# Side-chain preferences of a nanobody at a helical site on ribose 5-phosphate isomerase B

A protein surface that mixes hydrocarbon and charged side chains poses two problems at once: a binder has to cover the nonpolar groups while leaving the neighboring charges with either water or a suitable partner. The helical site examined here, on Enterococcus ribose 5-phosphate isomerase B, was such a surface, and the binder was a 115-residue nanobody. All structures and binding effects described were predicted by computation, and none was measured experimentally.

Target sequence: MRLGIGNDHKGYYLKKTIGYYLKEQLYDFIDLGTSNGFEVVDYSACVEDICKKIQHEEIDGGILIGGTGIGMSICANKYQNIRAALVQDVFSAKIAKERYDANILCLGEQVCGEGSARMIIDVWLQTAFQGNQQTVL

Starting nanobody: QVQLVESGGGLVQAGGSLRLSCAASGFTSPIFLTAWYRQAPGKEREWVAAIFTKNGATKYADSVKGRFTISRDNAKNTVYLQMNSLKPEDTAVYYCYVLSDGPYWGQGTQVTVSA

Here is the predicted structure of the unmutated complex.
């Protein structure tokens, strides 16, 4: 599975930690996020970049990291064929994939610890979509 | 009726070892993962270790990696947390967590590590 990671300035440090983790686990991913955590950036640009790369089949899924992740989730879901899930725990991560076939995971650095974020990502990646007419987009 | 029975907590000197057990019964849906969380007084509950049922993959928080080992006995439907080289900062209530058709929490077992 080819992944893209995006962030705004509020999600920079969690993005770095997740990037290191994904590299350690030998996941195929591209970092499309910021290079620092202090320059204020508009999250809509990174959301658009990841969403369009999914639509064009350049990547298979995305991880978007903000302060809370709420704005990124709302923004991403306006894109056609995007199913972005804002999650804060492993149960929500499992449901997001299993029931709704989420192709973008939204996380918040201010609400999610590093260990919890790693577990959330692992659960999301290891969960299979079970097929459901309510989740077809 | 789903039941999670934790055991193995107690008082131990720094550098010592304990083994926690979580016996699961009554599940009608497959168990996806079993994990251990802990909560020290005045702190938020934090994740410690997990084991995925399907492939047996194990994951650990950085604070316990190399010292703790999670394992599963399929015959007993029990998950263990072997805790070695214990430190006073490991003192907490340890909770078993099972993810199946939903989240399930145990009642917790106290681990106290004296200096």
């Amino acid at each position: 599975m080819r992944l893209g990671i995006g962030n705004d300035h509020k999600g920079y440090y969690l993005k770095k930690t997740i990037g290191y983790y994904l590299k350690e686990q030998l996941y195929d991913f591209i970092d499309l996020g910021t290079s620092n955590g202090f320059e204020v950036v508009d999250y809509s640009a990174c959301v658009e970049d990841i969403c369009k790369k999914i639509q064009h089949e350049e990547i298979d899924g995305g991880i978007l990291i903000g302060g809370t992740g709420i704005g990124m989730s709302i923004c991403a879901n306006k894109y056609q064929n995007i199913r972005a899930a804002l999650v804060q725990d492993v149960f929500s991560a499992k449901i997001a994939k299993e029931r709704y076939d989420a192709n973008i995971l939204c996380l918040g650095e201010q609400v999610c610890g590093e260990g919890s974020a790693r577990m959330i990502i692992d659960v999301w990646l290891q969960t299979a979509f079970q097929g459901n007419q309510q989740t077809v987009l | 009726q789903v039941q999670l029975v934790e055991s193995g907590g107690g008082l131990v000197q720094a550098g010592g070892s304990l083994r926690l057990s979580c016996a699961a019964s009554g599940f009608t849906s497959p168990i996806f993962l079993t994990a251990w969380y802990r909560q020290a007084p005045g702190k938020e509950r934090e994740w410690v270790a997990a084991i995925f049922t399907k492939n047996g993959a194990t994951k650990y928080a950085d604070s316990v990696k190399g010292r703790f080992t999670i394992s599963r006995d399929n015959a007993k439907n029990t998950v263990y947390l072997q805790m070695n080289s214990l430190k006073p900062e490991d003192t907490a209530v340890y909770y078993c967590y099972v993810l199946s058709d939903g989240p399930y929490w145990g009642q917790g077992t106290q681990v106290t590590v004296s200096a």

Residues were numbered sequentially along each chain, without an antibody numbering scheme. Each design carried one edit to the baseline, meaning the best design up to that point, and was compared with it.

In the starting model, binder Trp47, Ala50, Phe52 and Lys59 gathered around target Met119. Binder Tyr97, Leu99 and Pro103 covered a second patch, formed by target Val90, Phe91 and Lys94, while binder Phe32 reached from Lys94 across to target Val123 and Gln126.

## CDR1 and CDR2 around target Met119

The predicted effect of L33I, in CDR1, was negative. Binder Leu33 had only grazed target Met119 and Val123, whereas isoleucine rested against Met119. Closer contact did not account for the decline, although branching next to the backbone may have made isoleucine harder to accommodate. Leucine was retained.

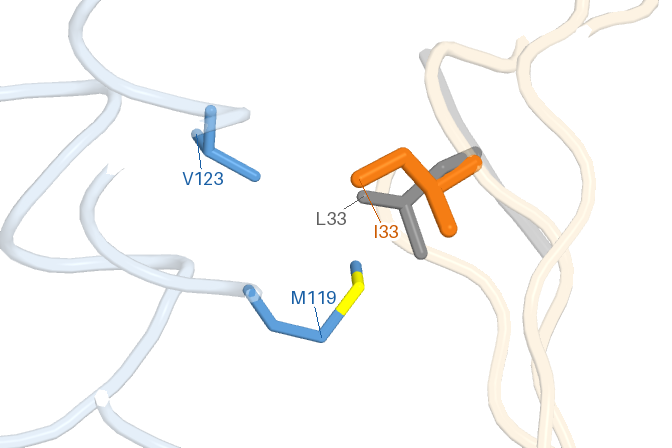
The L33I edit with target Met119 and Val123; in the close-ups, the old side chain is gray, the new one orange and the target's residues blue. Dashes in these pictures mark polar contacts in a single prediction; the discussion ignores those that don't recur across predictions.

K59L, in CDR2, also had a negative predicted effect. Binder Lys59 had hydrogen-bonded to target Tyr21 and Gln25 while lying against Met119. Leucine kept the Met119 contact but could form neither hydrogen bond, and binder Phe52 lost its own contact with Met119. A purely nonpolar side chain appeared to meet only part of this position's needs, and the baseline stood.

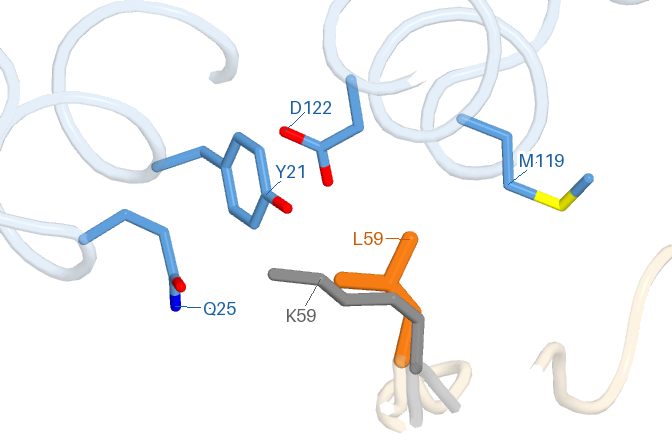
The K59L edit with target Tyr21, Gln25, Met119 and Asp122.

For K59Y, the predicted effect was positive. Tyrosine gave up the bonds to target Tyr21 and Gln25, but lay along Arg118, Met119 and Asp122 and hydrogen-bonded to Asp122. Its ring and hydroxyl probably supplied a useful combination of broad packing and a polar anchor.

The surrounding interface shifted too. Binder Leu33 gained contact with target Val90 and binder Trp47 with Ser116, while binder Lys65 came near the like-charged Arg118. Binder Phe32 drew away from Lys94, and binder Ala50 and Phe52 from Met119. This design became the baseline.

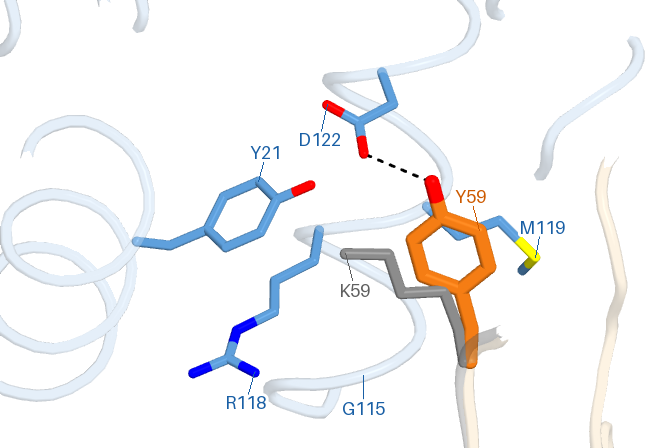
The K59Y edit, with the old binder laid onto the new pose, beside target Tyr21, Gly115, Arg118, Met119 and Asp122.

## CDR3 at target Val90, Phe91 and Lys94

L99E gave a negative predicted effect. Binder Leu99 had nestled against target Val90, Phe91 and the long side chain of Lys94. With glutamate, the nanobody adopted a different pose, in which Glu99 contacted and hydrogen-bonded to target Tyr12 and formed a salt bridge with Lys16. The original patch presumably suited a carboxylate poorly, and the new polar contacts did not compensate. The edit was dropped.

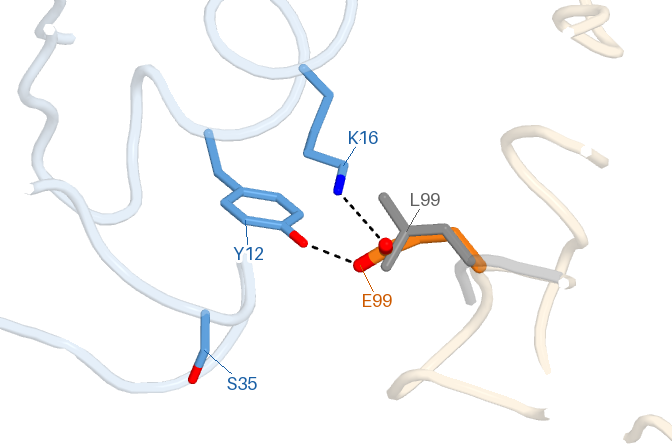
The L99E edit, with the old binder laid onto the new pose, beside target Tyr12, Lys16 and Ser35.

## Binder positions 33, 59 and 50

The predicted effect of L33N was strongly negative. Binder Leu33 now leaned on target Val90, and with asparagine in its place the complex could not be modelled reliably. An amide is costly to remove from water when its new neighbors offer no hydrogen bonds. Together with the isoleucine result, this suggested that both nonpolar character and leucine's shape mattered, and Leu33 stayed.

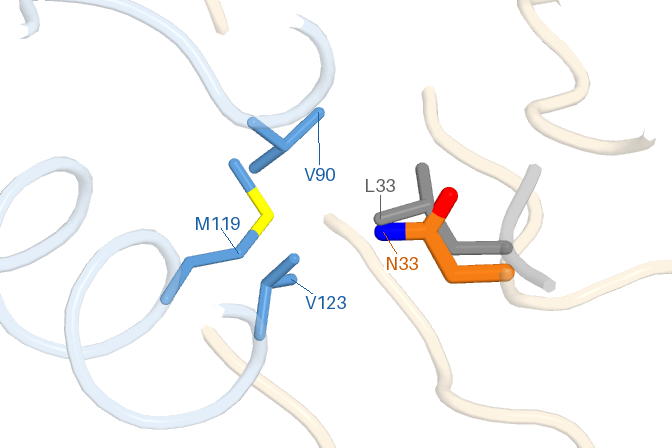
The L33N edit with target Val90, Met119 and Val123.

Y59D likewise produced a strongly negative predicted effect. No dependable binding arrangement emerged, so the contacts of aspartate could not be assessed. The edit removed the ring that had covered target Arg118 and Met119, and would have put a negative charge where the hydroxyl had bonded to acidic Asp122. Of the residues tried here, only lysine and tyrosine combined reach with a hydrogen-bond donor, which may explain their advantage. Tyr59 was kept.

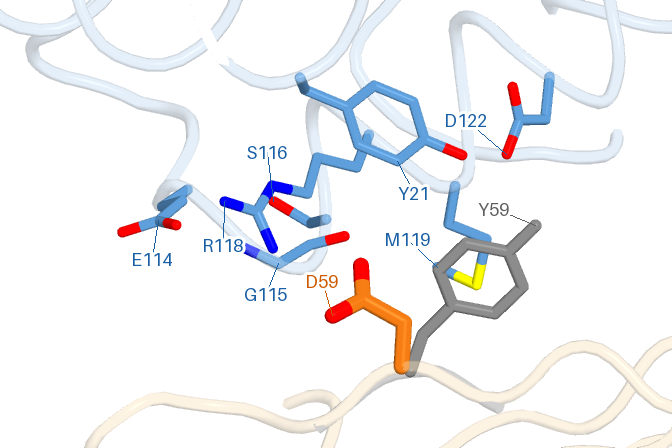
The Y59D variant laid onto the earlier design's pose, with target Tyr21, Glu114, Gly115, Ser116, Arg118, Met119 and Asp122.

With A50K, in CDR2, the predicted effect was again strongly negative. Binder Ala50 had made only glancing contact with target Met119, and the lysine variant could not be placed on the target with confidence. A long, charged side chain probably had neither room nor a partner there, though this edit could not separate size from charge. Alanine remained.

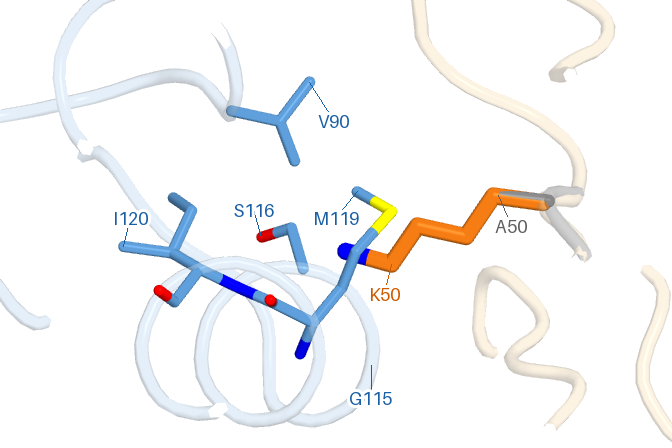
The A50K variant laid onto the earlier design's pose, with target Val90, Gly115, Ser116, Met119 and Ile120.

## Binder position 99 in CDR3

L99M had a negative predicted effect. Methionine preserved leucine's contacts with target Val90, Phe91 and Lys94 and extended to Val123, but binder Tyr97 no longer met Val90. The longer, more flexible chain may have gained its reach at a neighbor's expense, and it was not adopted.

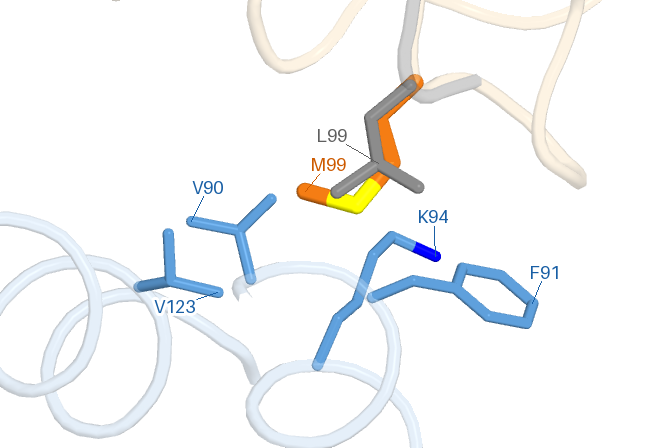
The L99M edit with target Val90, Phe91, Lys94 and Val123.

A strongly negative predicted effect followed from L99F. Whereas leucine had fitted against target Val90, Phe91 and Lys94, the phenylalanine design yielded no trustworthy model of the complex. The rigid ring was plausibly too bulky for the space, and the baseline still carried K59Y alone.

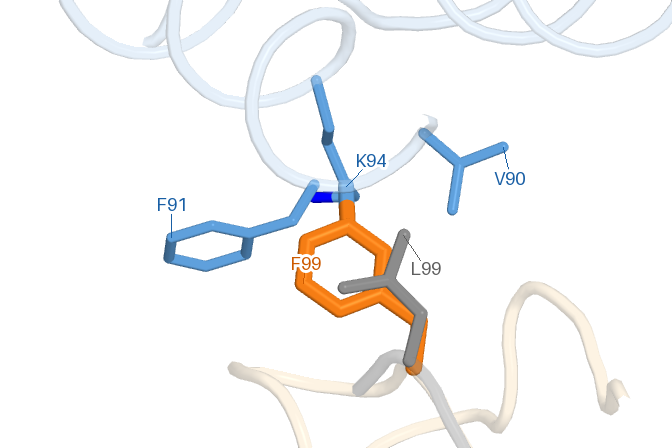
The L99F edit with target Val90, Phe91 and Lys94.

## CDR2 and CDR1 near target Val123 and Gln126

F52L, in CDR2, had a positive predicted effect. Binder Phe52 had pressed against target Asp122, Val123 and Gln126, whereas leucine merely brushed the latter two. Elsewhere, binder Phe32 regained contact with target Lys94, and binder Leu33 settled against Met119. The smaller side chain may have let CDR1 seat more closely, outweighing the local loss of contact. The edit joined K59Y in the baseline.

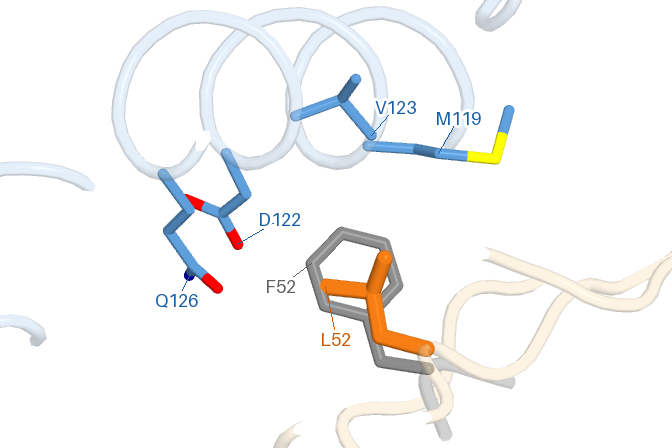
The F52L edit with target Met119, Asp122, Val123 and Gln126.

For F32D, in CDR1, the predicted effect was also positive. The ring of binder Phe32 had lain against target Lys94 and Val123. Aspartate exchanged that packing for a salt bridge with Lys94, and binder Leu52 came into fuller contact with Gln126. Pairing with the lysine's charged tip appeared to be worth more here than nonpolar coverage. The baseline became F32D+F52L+K59Y.

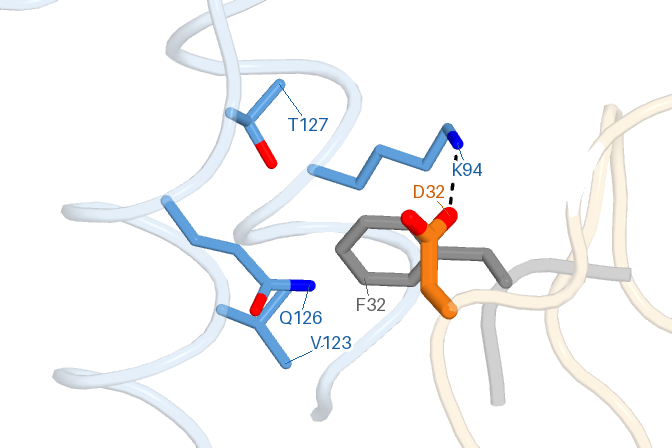
The F32D edit with target Lys94, Val123, Gln126 and Thr127.

## Binder positions 99 and 100 in CDR3

Repeated on this baseline, L99F had a strongly negative predicted effect. Replacing the leucine that covered target Val90, Phe91 and Lys94 once more left the nanobody's placement uncertain. The changes at binder positions 32 and 52 had evidently not made the ring acceptable, and the edit was discarded.

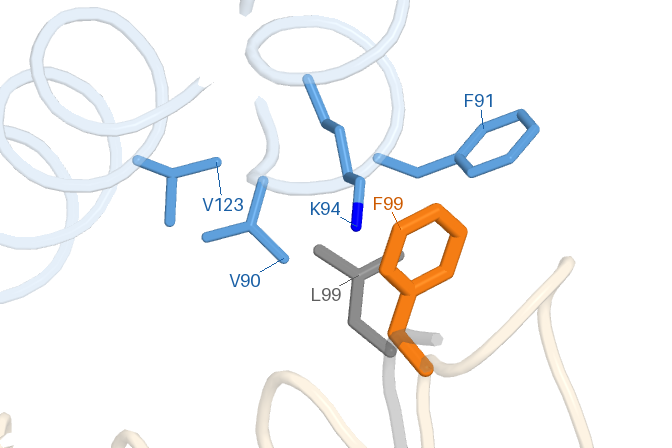
The L99F edit with target Val90, Phe91, Lys94 and Val123.

The predicted effect of L99G was strongly negative as well. Glycine had no side chain to offer target Val90, Phe91 and Lys94, and the nanobody moved to another pose, with Gly99 only skimming target Tyr12. As with glutamate, removing the nonpolar side chain seemed to release an anchor of the original orientation. Leucine was retained.

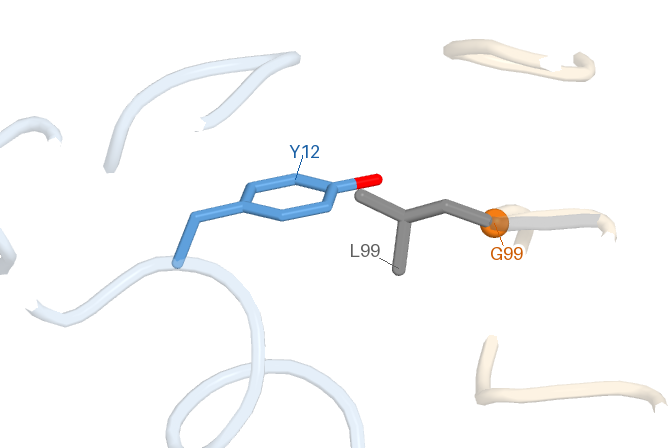
The L99G edit, with the old binder laid onto the new pose, beside target Tyr12.

L99I gave a strongly negative predicted effect. Isoleucine touched the same target residues as leucine, namely Val90, Phe91 and Lys94, but binder Tyr97 lost contact with Val90, as it had with methionine. The altered branching may have disturbed the local fit, although the contacts did not explain so large a decline. The baseline was unchanged.

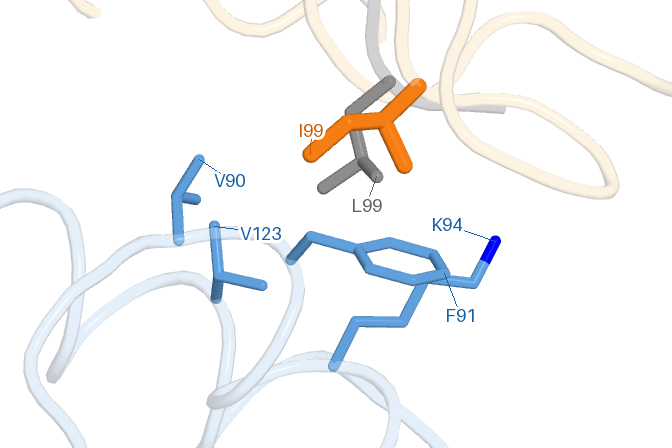
The L99I edit with target Val90, Phe91, Lys94 and Val123.

For S100W, the predicted effect was essentially neutral. Binder Ser100 had hydrogen-bonded to target Lys94 through its backbone, and tryptophan kept that bond, while binder Asp32 added packing against Lys94. Reliance on the backbone probably explained why so large a change in side chain mattered so little. Serine was kept.

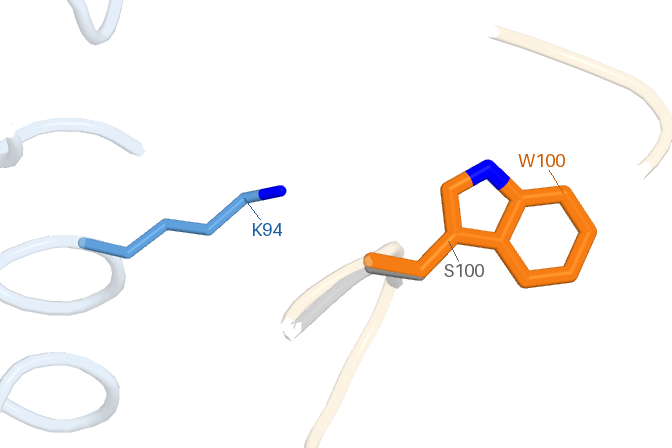
The S100W edit with target Lys94.

## The interface as a whole

The best design overall was F32D+F52L+K59Y. Its predicted binding was far better than that of the starting nanobody, and its interface was modelled with confidence.

Final nanobody: QVQLVESGGGLVQAGGSLRLSCAASGFTSPIDLTAWYRQAPGKEREWVAAILTKNGATYYADSVKGRFTISRDNAKNTVYLQMNSLKPEDTAVYYCYVLSDGPYWGQGTQVTVSA

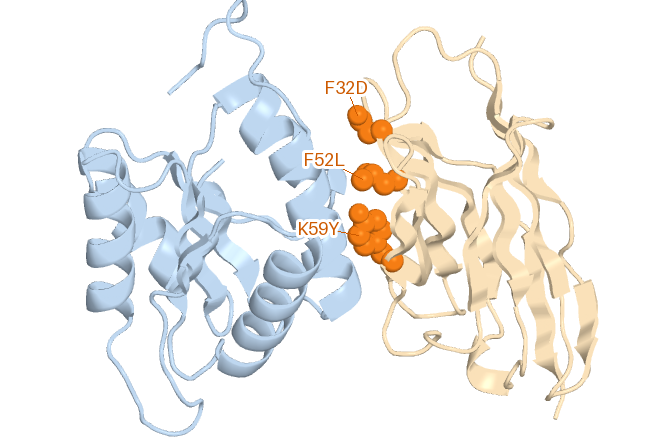
The whole final complex, with the target in pale blue, the binder in pale orange and the side chains that differ from the start as orange spheres.

The predictions favored closely fitted nonpolar side chains supported by well-placed polar groups. On target Val90, Phe91 and Lys94, binder Leu99 outperformed every replacement tried, with binder Tyr97 and Pro103 completing the coverage. Binder position 33, between target Val90 and Met119, also preferred leucine. Binder Trp47, which was never varied, covered target Gly115, Ser116 and Met119.

At binder position 59, the predictions favored tyrosine, which lay over target Arg118 and Met119 and hydrogen-bonded to Asp122. Target Lys94 was best served by aspartate at binder position 32, alongside a backbone hydrogen bond from position 100, where serine and tryptophan performed similarly. Near target Gln126, leucine suited binder position 52 better than phenylalanine.

The changes to avoid, by these predictions, were lysine in place of the small Ala50, a polar amide at position 33, leucine or aspartate at position 59, and charge, aromatic bulk or loss of the side chain at position 99. Even conservative exchanges of leucine, for isoleucine at positions 33 and 99 or methionine at 99, were disfavored, suggesting that shape mattered to this target alongside hydrophobicity.